The target was triple gene block protein 1 from Carlavirus.

Target sequence: MEVIIDKLLDLGFKRTPLPLREILVVNCVPGAGKTSFIRKLIQSDPNFEAFTTGKPDIPNLTGNYIAKWEGICSPDKVTILDEYQRLTTYPEGVQVVFGDPTQSCKPFILAPHLTSFQTHRFGSETCNLLNSIGFPISSVKSDLVRIGDIFSEDLTGQVICCEPEVEKLLTAHCVEYLNCEEVIGQTFETVTFVTANSISKSNKQKHLVCLTRHSKELLILCPDGLYV

Starting minibinder sequence: SKKKLKEVRKEAKKLFKEFYRKYKKGDHTMFGLTINPSKATGIRLIDFVFTTQENMKAGKSDITAEEFKEKFIEVAQS

Computed backbone of the complex, before any changes:
């Protein structure tokens, strides 16, 4: 337990005043490096095992991969659960949870012992946009965010959308895309986010997912070239 | 032709921007004609604009910006 805390502090995570009791809770922003940290930890120390409520790793012969959470863990190991915000019940037998409550419409939330508001995925232009809509986040990286109208810009990189009507439009014009559920946990160098609407209270989580998948460039395409 | 495509692209941007303003306000008039300012019509217009531009790029169509405007308004009325 203390080994995990020390390693996360060395990575720039911040300790909250909350006393540690039954379960260590780590909350972080998109791209904070939580999944990579978990993978490295289980590969270096056989006393840990890891599960996710999201997309599991491809199994390997070493057994050192993040498996699908099915409510069962080894009593002899320290159990880590990734994407804990997707839970519906308290995770009995789990010692450490990692997650980002902002990426879920109805998140399971625990008070965090460690937090990170620094992303390593995207850069400062995206962070400025996210701060302007109430998501505190920072990056030491640079990126490029462009906003354009859907009629005058060409699609570049991975196309992403979060509205069924936009999916139908893209399909009708033979454009390959991923929706917001399909891109959770994935990163792409260049993303084009196609949206018929600006961000609102009702679509905030879906938009946050779509705005945070790139590492270098984000192009937001909307009908009038105006986005929040 | 490339010139006609450029003019159609310019006209499409102008026309859809005007339609979107009407949609936001619930205003049923555009250029003195009755339109249907709904989300469904907006999607049909986006589809029409993309289809027209794709056909012109492929050499399957060669329409003027004026012909494009007439068809755009026709879709906006349905």
């Amino acid at each position: 337990m203390e080994v995990i805390i020390d390693k996360l502090l060395d990575l720039g995570f911040k300790r909250t005043p909350l006393p540690l009791r039954e379960i260590l809770v780590v909350n972080c922003v998109p791209g904070a490096g939580k999944t990579s940290f978990i993978r490295k930890l289980i590969q270096s120390d056989p006393n840990f095992e890891a599960f996710t409520t999201g997309k599991p790793d491809i199994p390997n012969l070493t057994g050192n991969y993040i498996a699908k959470w099915e409510g069962i863990c080894s009593p002899d190991k320290v159990t880590i659960l990734d994407e804990y915000q997707r839970l519906t019940t308290y995770p009995e037998g789990v010692q450490v949870v990692f997650g980002d409550p902002t990426q879920s419409c109805k998140p399971f939330i625990l008070a965090p012992h460690l937090t990170s508001f620094q992303t390593h995925r995207f850069g400062s232009e995206t962070c400025n946009l996210l701060n302007s809509i109430g998501f505190p986040i920072s990056s030491v990286k640079s990126d490029l965010v462009r906003i354009g109208d859907i009629f005058s810009e060409d699609l570049t990189g991975q196309v992403i959308c979060c509205e069924p009507e936009v999916e139908k439009l893209l399909t009708a014009h033979c454009v390959e895309y991923l929706n917001c559920e399909e891109v959770i946990g994935q990163t792409f160098e260049t993303v084009t986010f196609v949206t018929a609407n600006s961000i609102s209270k009702s679509n905030k989580q879906k938009h946050l997912v779509c705005l945070t998948r790139h590492s270098k460039e984000l192009l937001i395409l909307c009908p009038d070239g105006l986005y929040v | 032709s490339k010139k006609k495509l450029k003019e159609v692209r310019k006209e499409a941007k102008k026309l859809f921007k005007e339609f979107y303003r009407k949609y936001k306000k619930g205003d049923h008039t555009m250029f003195g004609l009755t339109i249907n300012p709904s989300k469904a019509t907006g999607i049909r217009l986006i589809d029409f604009v993309f289809t027209t531009q794709e056909n012109m790029k492929a050499g399957k169509s060669d329409i003027t910006a004026e012909e494009f405007k007439e068809k755009f308004i026709e879709v906006a009325q349905s």

All structures and binding outcomes described here were computed predictions rather than measurements.

Owing to K24M, in helix 1 of the binder, the complex was predicted to weaken relative to the starting design. K24 had only grazed target D224, and the methionine variant could not be placed reliably on the target. Even with so little contact, a positive charge near this aspartate may have been useful. The starting design remained the running best.

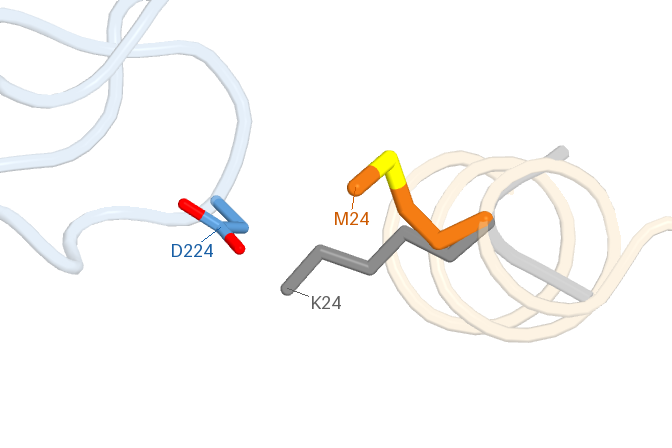
K24M is overlaid on the earlier design's pose near target D224, with the old side chain gray, the new one orange and the target residue blue. Here and below, any dashes link polar atoms that lie close in one sampled model; the description keeps to bonds found in a majority of the models.

When D47P and E54V were made together in helix 2, predicted binding was poorer. Both original residues had hydrogen bonded to target H173, and E54 had also packed against it. The variant's position was uncertain, but neither new side chain could supply those bonds, and proline may also have distorted the helix. The two effects could not be separated.

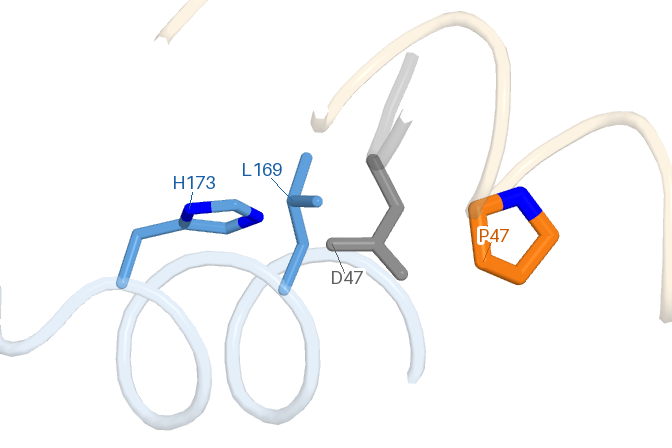
D47P is overlaid on the earlier design's pose beside target L169 and H173.

Edited by E54R alone, the binder was expected to hold the target less strongly. The substitution replaced the glutamate that bonded to and rested against target H173 with a longer, positively charged side chain. No dependable arrangement emerged for the variant, although the result was consistent with this histidine preferring an acidic partner.

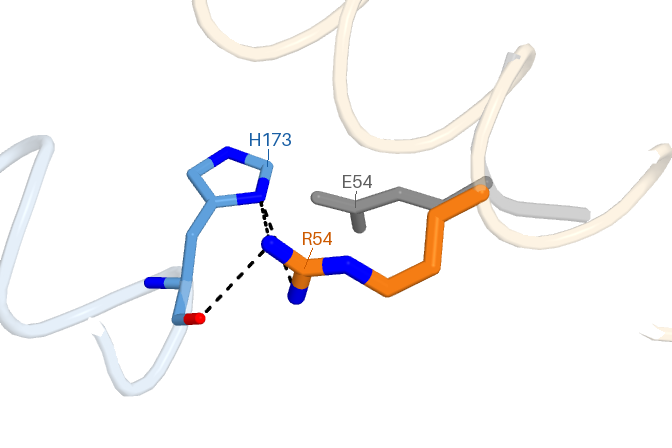
E54R is shown with target H173.

The next design examined K13H in helix 1, which diminished predicted binding. K13 had lain against target D149, whereas the histidine's contacts could not be assigned with confidence. A shorter, mostly neutral ring plausibly suited the aspartate less well than a flexible, positive lysine.

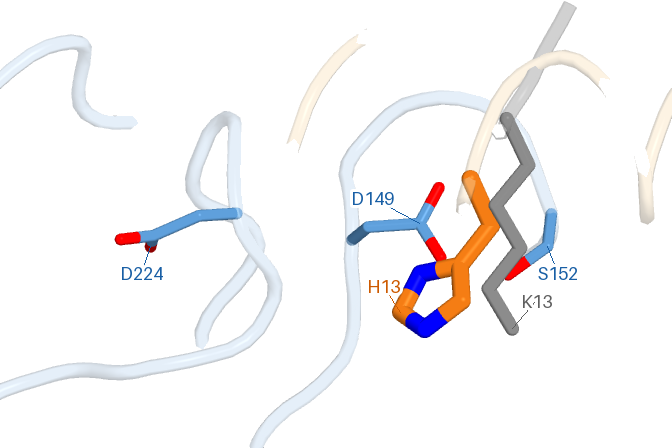
K13H is shown with target D149, S152 and D224.

Modeling suggested that I46M with T51K, both in helix 2, loosened binding relative to the running best. I46 had packed against the hydrophobic target residues F151 and L169, while T51 had scarcely reached target H173. The variant had no reliable docked position. Loss of isoleucine's branched shape or a new positive charge near the histidine could have been responsible.

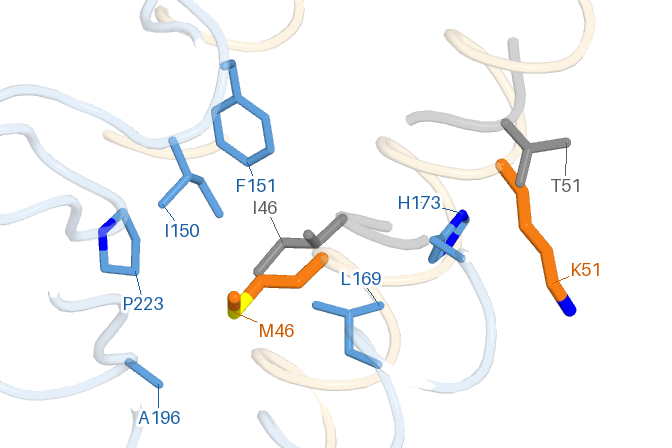
I46M and T51K are shown with target residues including F151, L169 and H173.

With F50I and E54N, the computed complex weakened. In helix 2, F50 had covered target I150, F151, L169 and H173, and E54 had hydrogen bonded to that same histidine. The new contacts were uncertain. Both replacements were smaller and may have fallen short of this patch, but neither could be blamed individually.

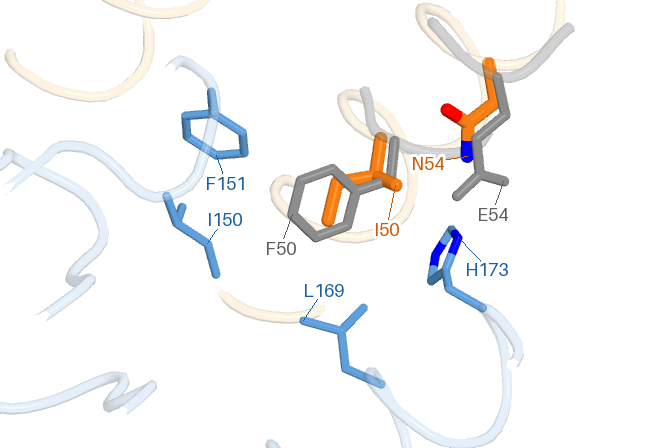
F50I and E54N are shown with target I150, F151, L169 and H173.

When F50N was made on its own, binding was predicted to be poorer. A small polar amide replaced the ring that had rested on target I150, F151, L169 and H173, and the binder was no longer placed with confidence. This largely nonpolar surface probably needed a larger, more hydrophobic partner. The starting design was still the running best.

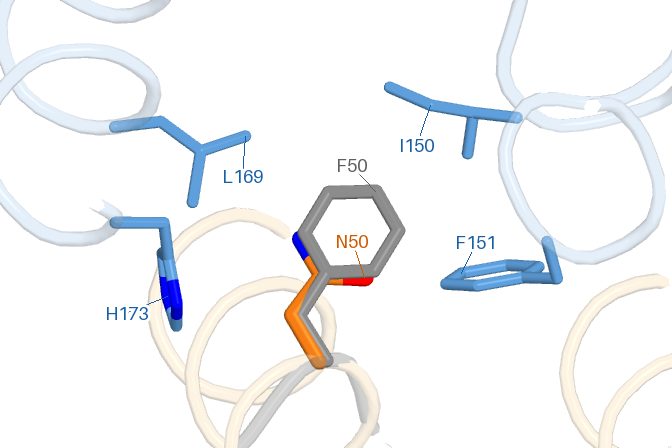
F50N is overlaid on the earlier design's pose beside target I150, F151, L169 and H173.

Carrying F50W, the binder was predicted to bind more strongly. Tryptophan kept the packing against target I150, L169 and H173, and it reached L170, although F151 was no longer among its contacts in this design. It also formed a hydrogen bond to the backbone of target I150. The indole probably suited this site by combining a broader nonpolar face with an NH donor that phenylalanine lacked. F50W was carried forward.

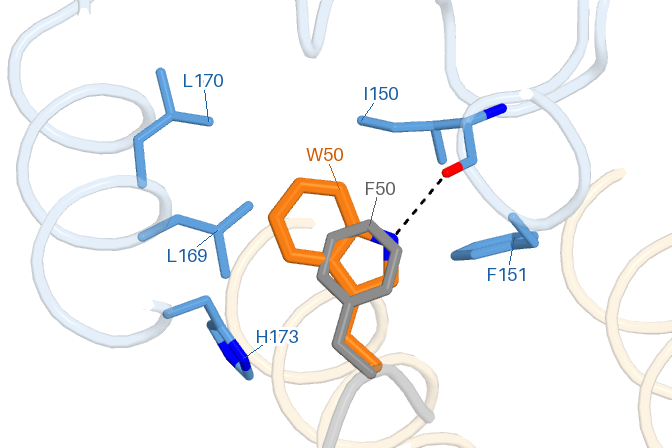
F50W is shown with target I150, F151, L169, L170 and H173.

G42L, in helix 2, was examined on this background and enhanced predicted binding. Glycine had made no persistent contact with the target, whereas leucine packed against target A196. The added side chain probably filled unused space at the interface, and leucine's greater helix propensity may also have helped. The running best now contained G42L and F50W.

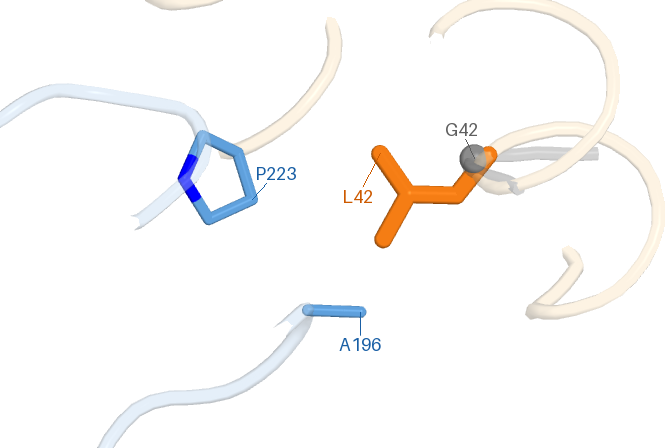
G42L is shown with target A196 and P223.

The modeled complex suggested that D47N loosened binding greatly compared with the running best. Aspartate and asparagine both packed against target L169 and hydrogen bonded to target H173, so the contacts did not explain the result. One possibility was that the negative charge mattered beside the histidine, beyond the hydrogen bond itself. D47 was retained.

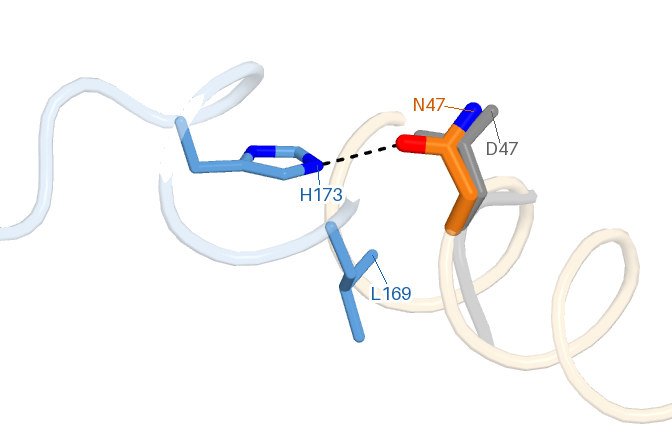
D47N is shown with target L169 and H173.

Owing to I43H, in helix 2, the complex was predicted to weaken sharply. I43 had packed against target E165, and the histidine variant gave no trustworthy binding geometry. Isoleucine may have fitted against the nonpolar stem of the glutamate in a way that a flat, polar ring could not. The substitution was dropped.

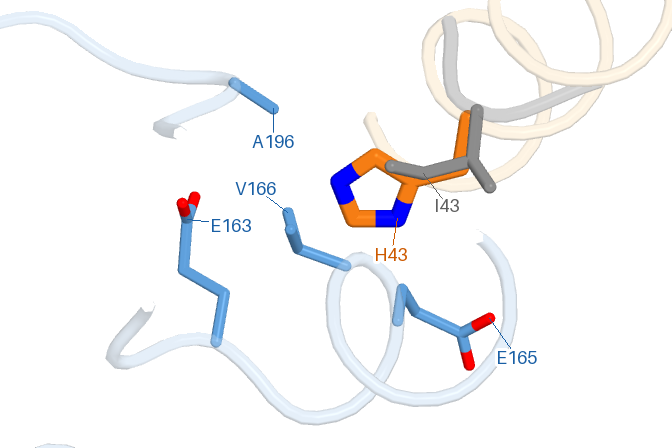
I43H is shown with target E163, E165, V166 and A196.

When K39N and E54F were combined in helix 2, expected binding was poorer. K39 had formed salt bridges with target E163 and E165, but asparagine only brushed target E165 and N197. Phenylalanine lost the hydrogen bond and packing that E54 had made with target H173 and found no lasting partner. Either loss could have accounted for the outcome, and neither substitution was kept.

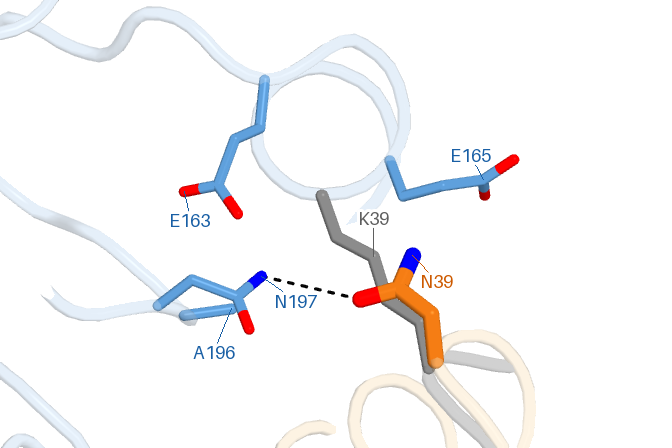
K39N is shown with target E163, E165, A196 and N197.

Edited by F16G in helix 1 and Q53K in helix 2, the binder was predicted to bind far more strongly. Q53 had made only marginal contact with target F151, whereas lysine hydrogen bonded to the backbone of target F151 and S152. Glycine gave up most of the packing of F16 against target F151 and P223. Elsewhere, binder R9 gained a hydrogen bond to the backbone of target S152, and binder K57 gained a salt bridge with target D154. Binder K13 lost a salt bridge with target D149, and W50 lost the packing on target I150 and F151 that it had shown in the running best.

Removing the bulky ring may have let the binder settle differently against this target loop while lysine engaged its backbone carbonyls. Neither substitution was tested alone, so the gain belonged to the pair, and both were carried forward.

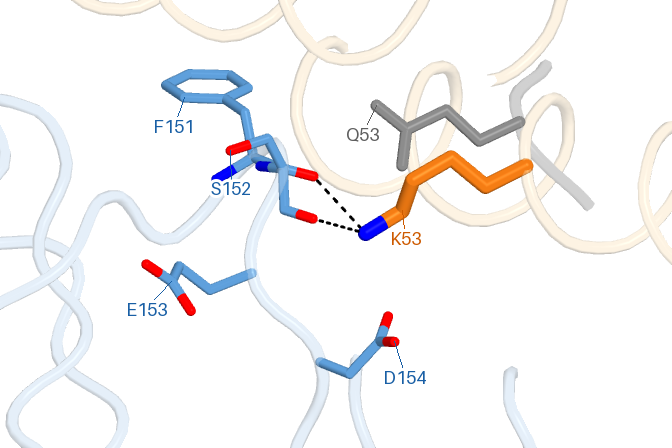
Q53K is shown with target F151, S152, E153 and D154.

L45A, in helix 2, was then examined and left predicted binding essentially unaffected. Leucine and alanine each only skimmed target F151, although binder L42 lost its packing against target P223 in the variant. The larger side chain at position 45 appeared to contribute little, and the running best stayed unchanged.

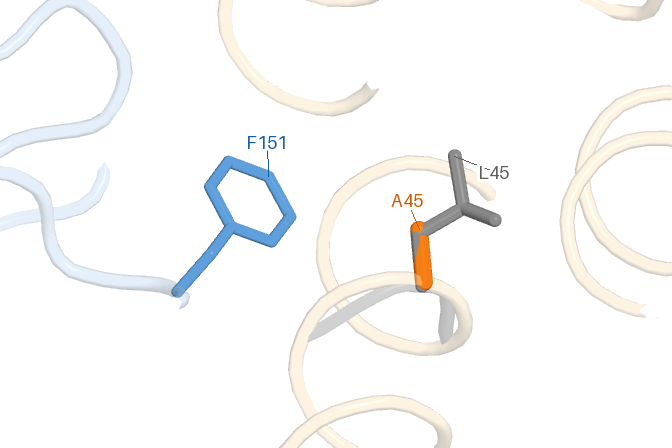
L45A is shown with target F151.

The modeled complex suggested that E70K, in helix 3, did not appreciably change binding. Neither glutamate nor lysine made sustained contact with the target, which probably explained why the charge reversal was tolerated. The substitution was not adopted.

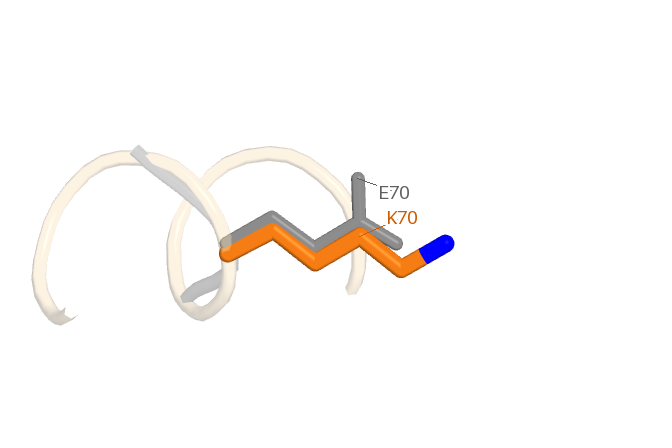
E70K is shown, with no target residue near enough to be drawn.

The best design overall combined F16G, G42L, F50W and Q53K. It was predicted to bind far better than the starting design, and its interface was modeled with confidence.

Final sequence: SKKKLKEVRKEAKKLGKEFYRKYKKGDHTMFGLTINPSKATLIRLIDFVWTTKENMKAGKSDITAEEFKEKFIEVAQS

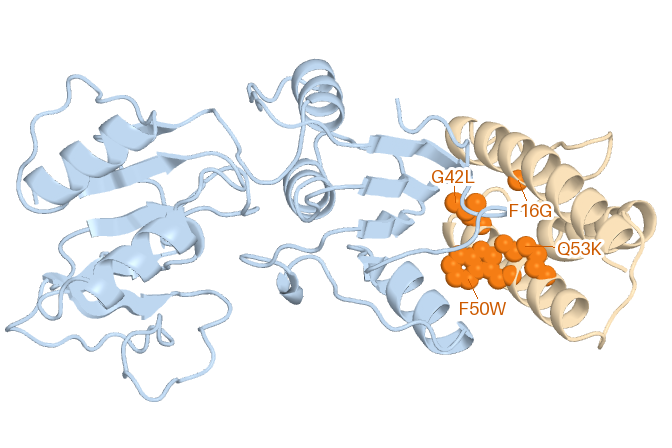
The whole final complex is shown with the target pale blue, the binder pale orange and the side chains that differ from the start as orange spheres.

Taken together, the predictions favored a binder whose helix 2 presented a hydrophobic face bordered by charged residues. At its center, tryptophan at position 50 covered target L169, L170 and H173 while bonding to the backbone of target I150. Aliphatic side chains completed the face, with binder I46 and V49 on target F151, I43 on target E165, and L42 on target A196 or, in the final design, P223.

Around this face, the favored design placed acidic residues at binder positions 47 and 54 beside target H173, lysine at 39 opposite target E163 and E165, and basic residues at 9, 53 and 57 along the target loop from F151 to D154. Lysine at 53 was favored in combination with glycine at 16. In helix 1, K13 lay against target D149, and K17 and Y20 lay against target D224.

The predictions argued most strongly against a neutral amide at binder position 47 and histidine at 43. They also disfavored a small polar residue at 50, charge reversal at 54, and the tested replacements of the lysines at 13 and 24, whereas the substitutions at 45 and 70 made little difference.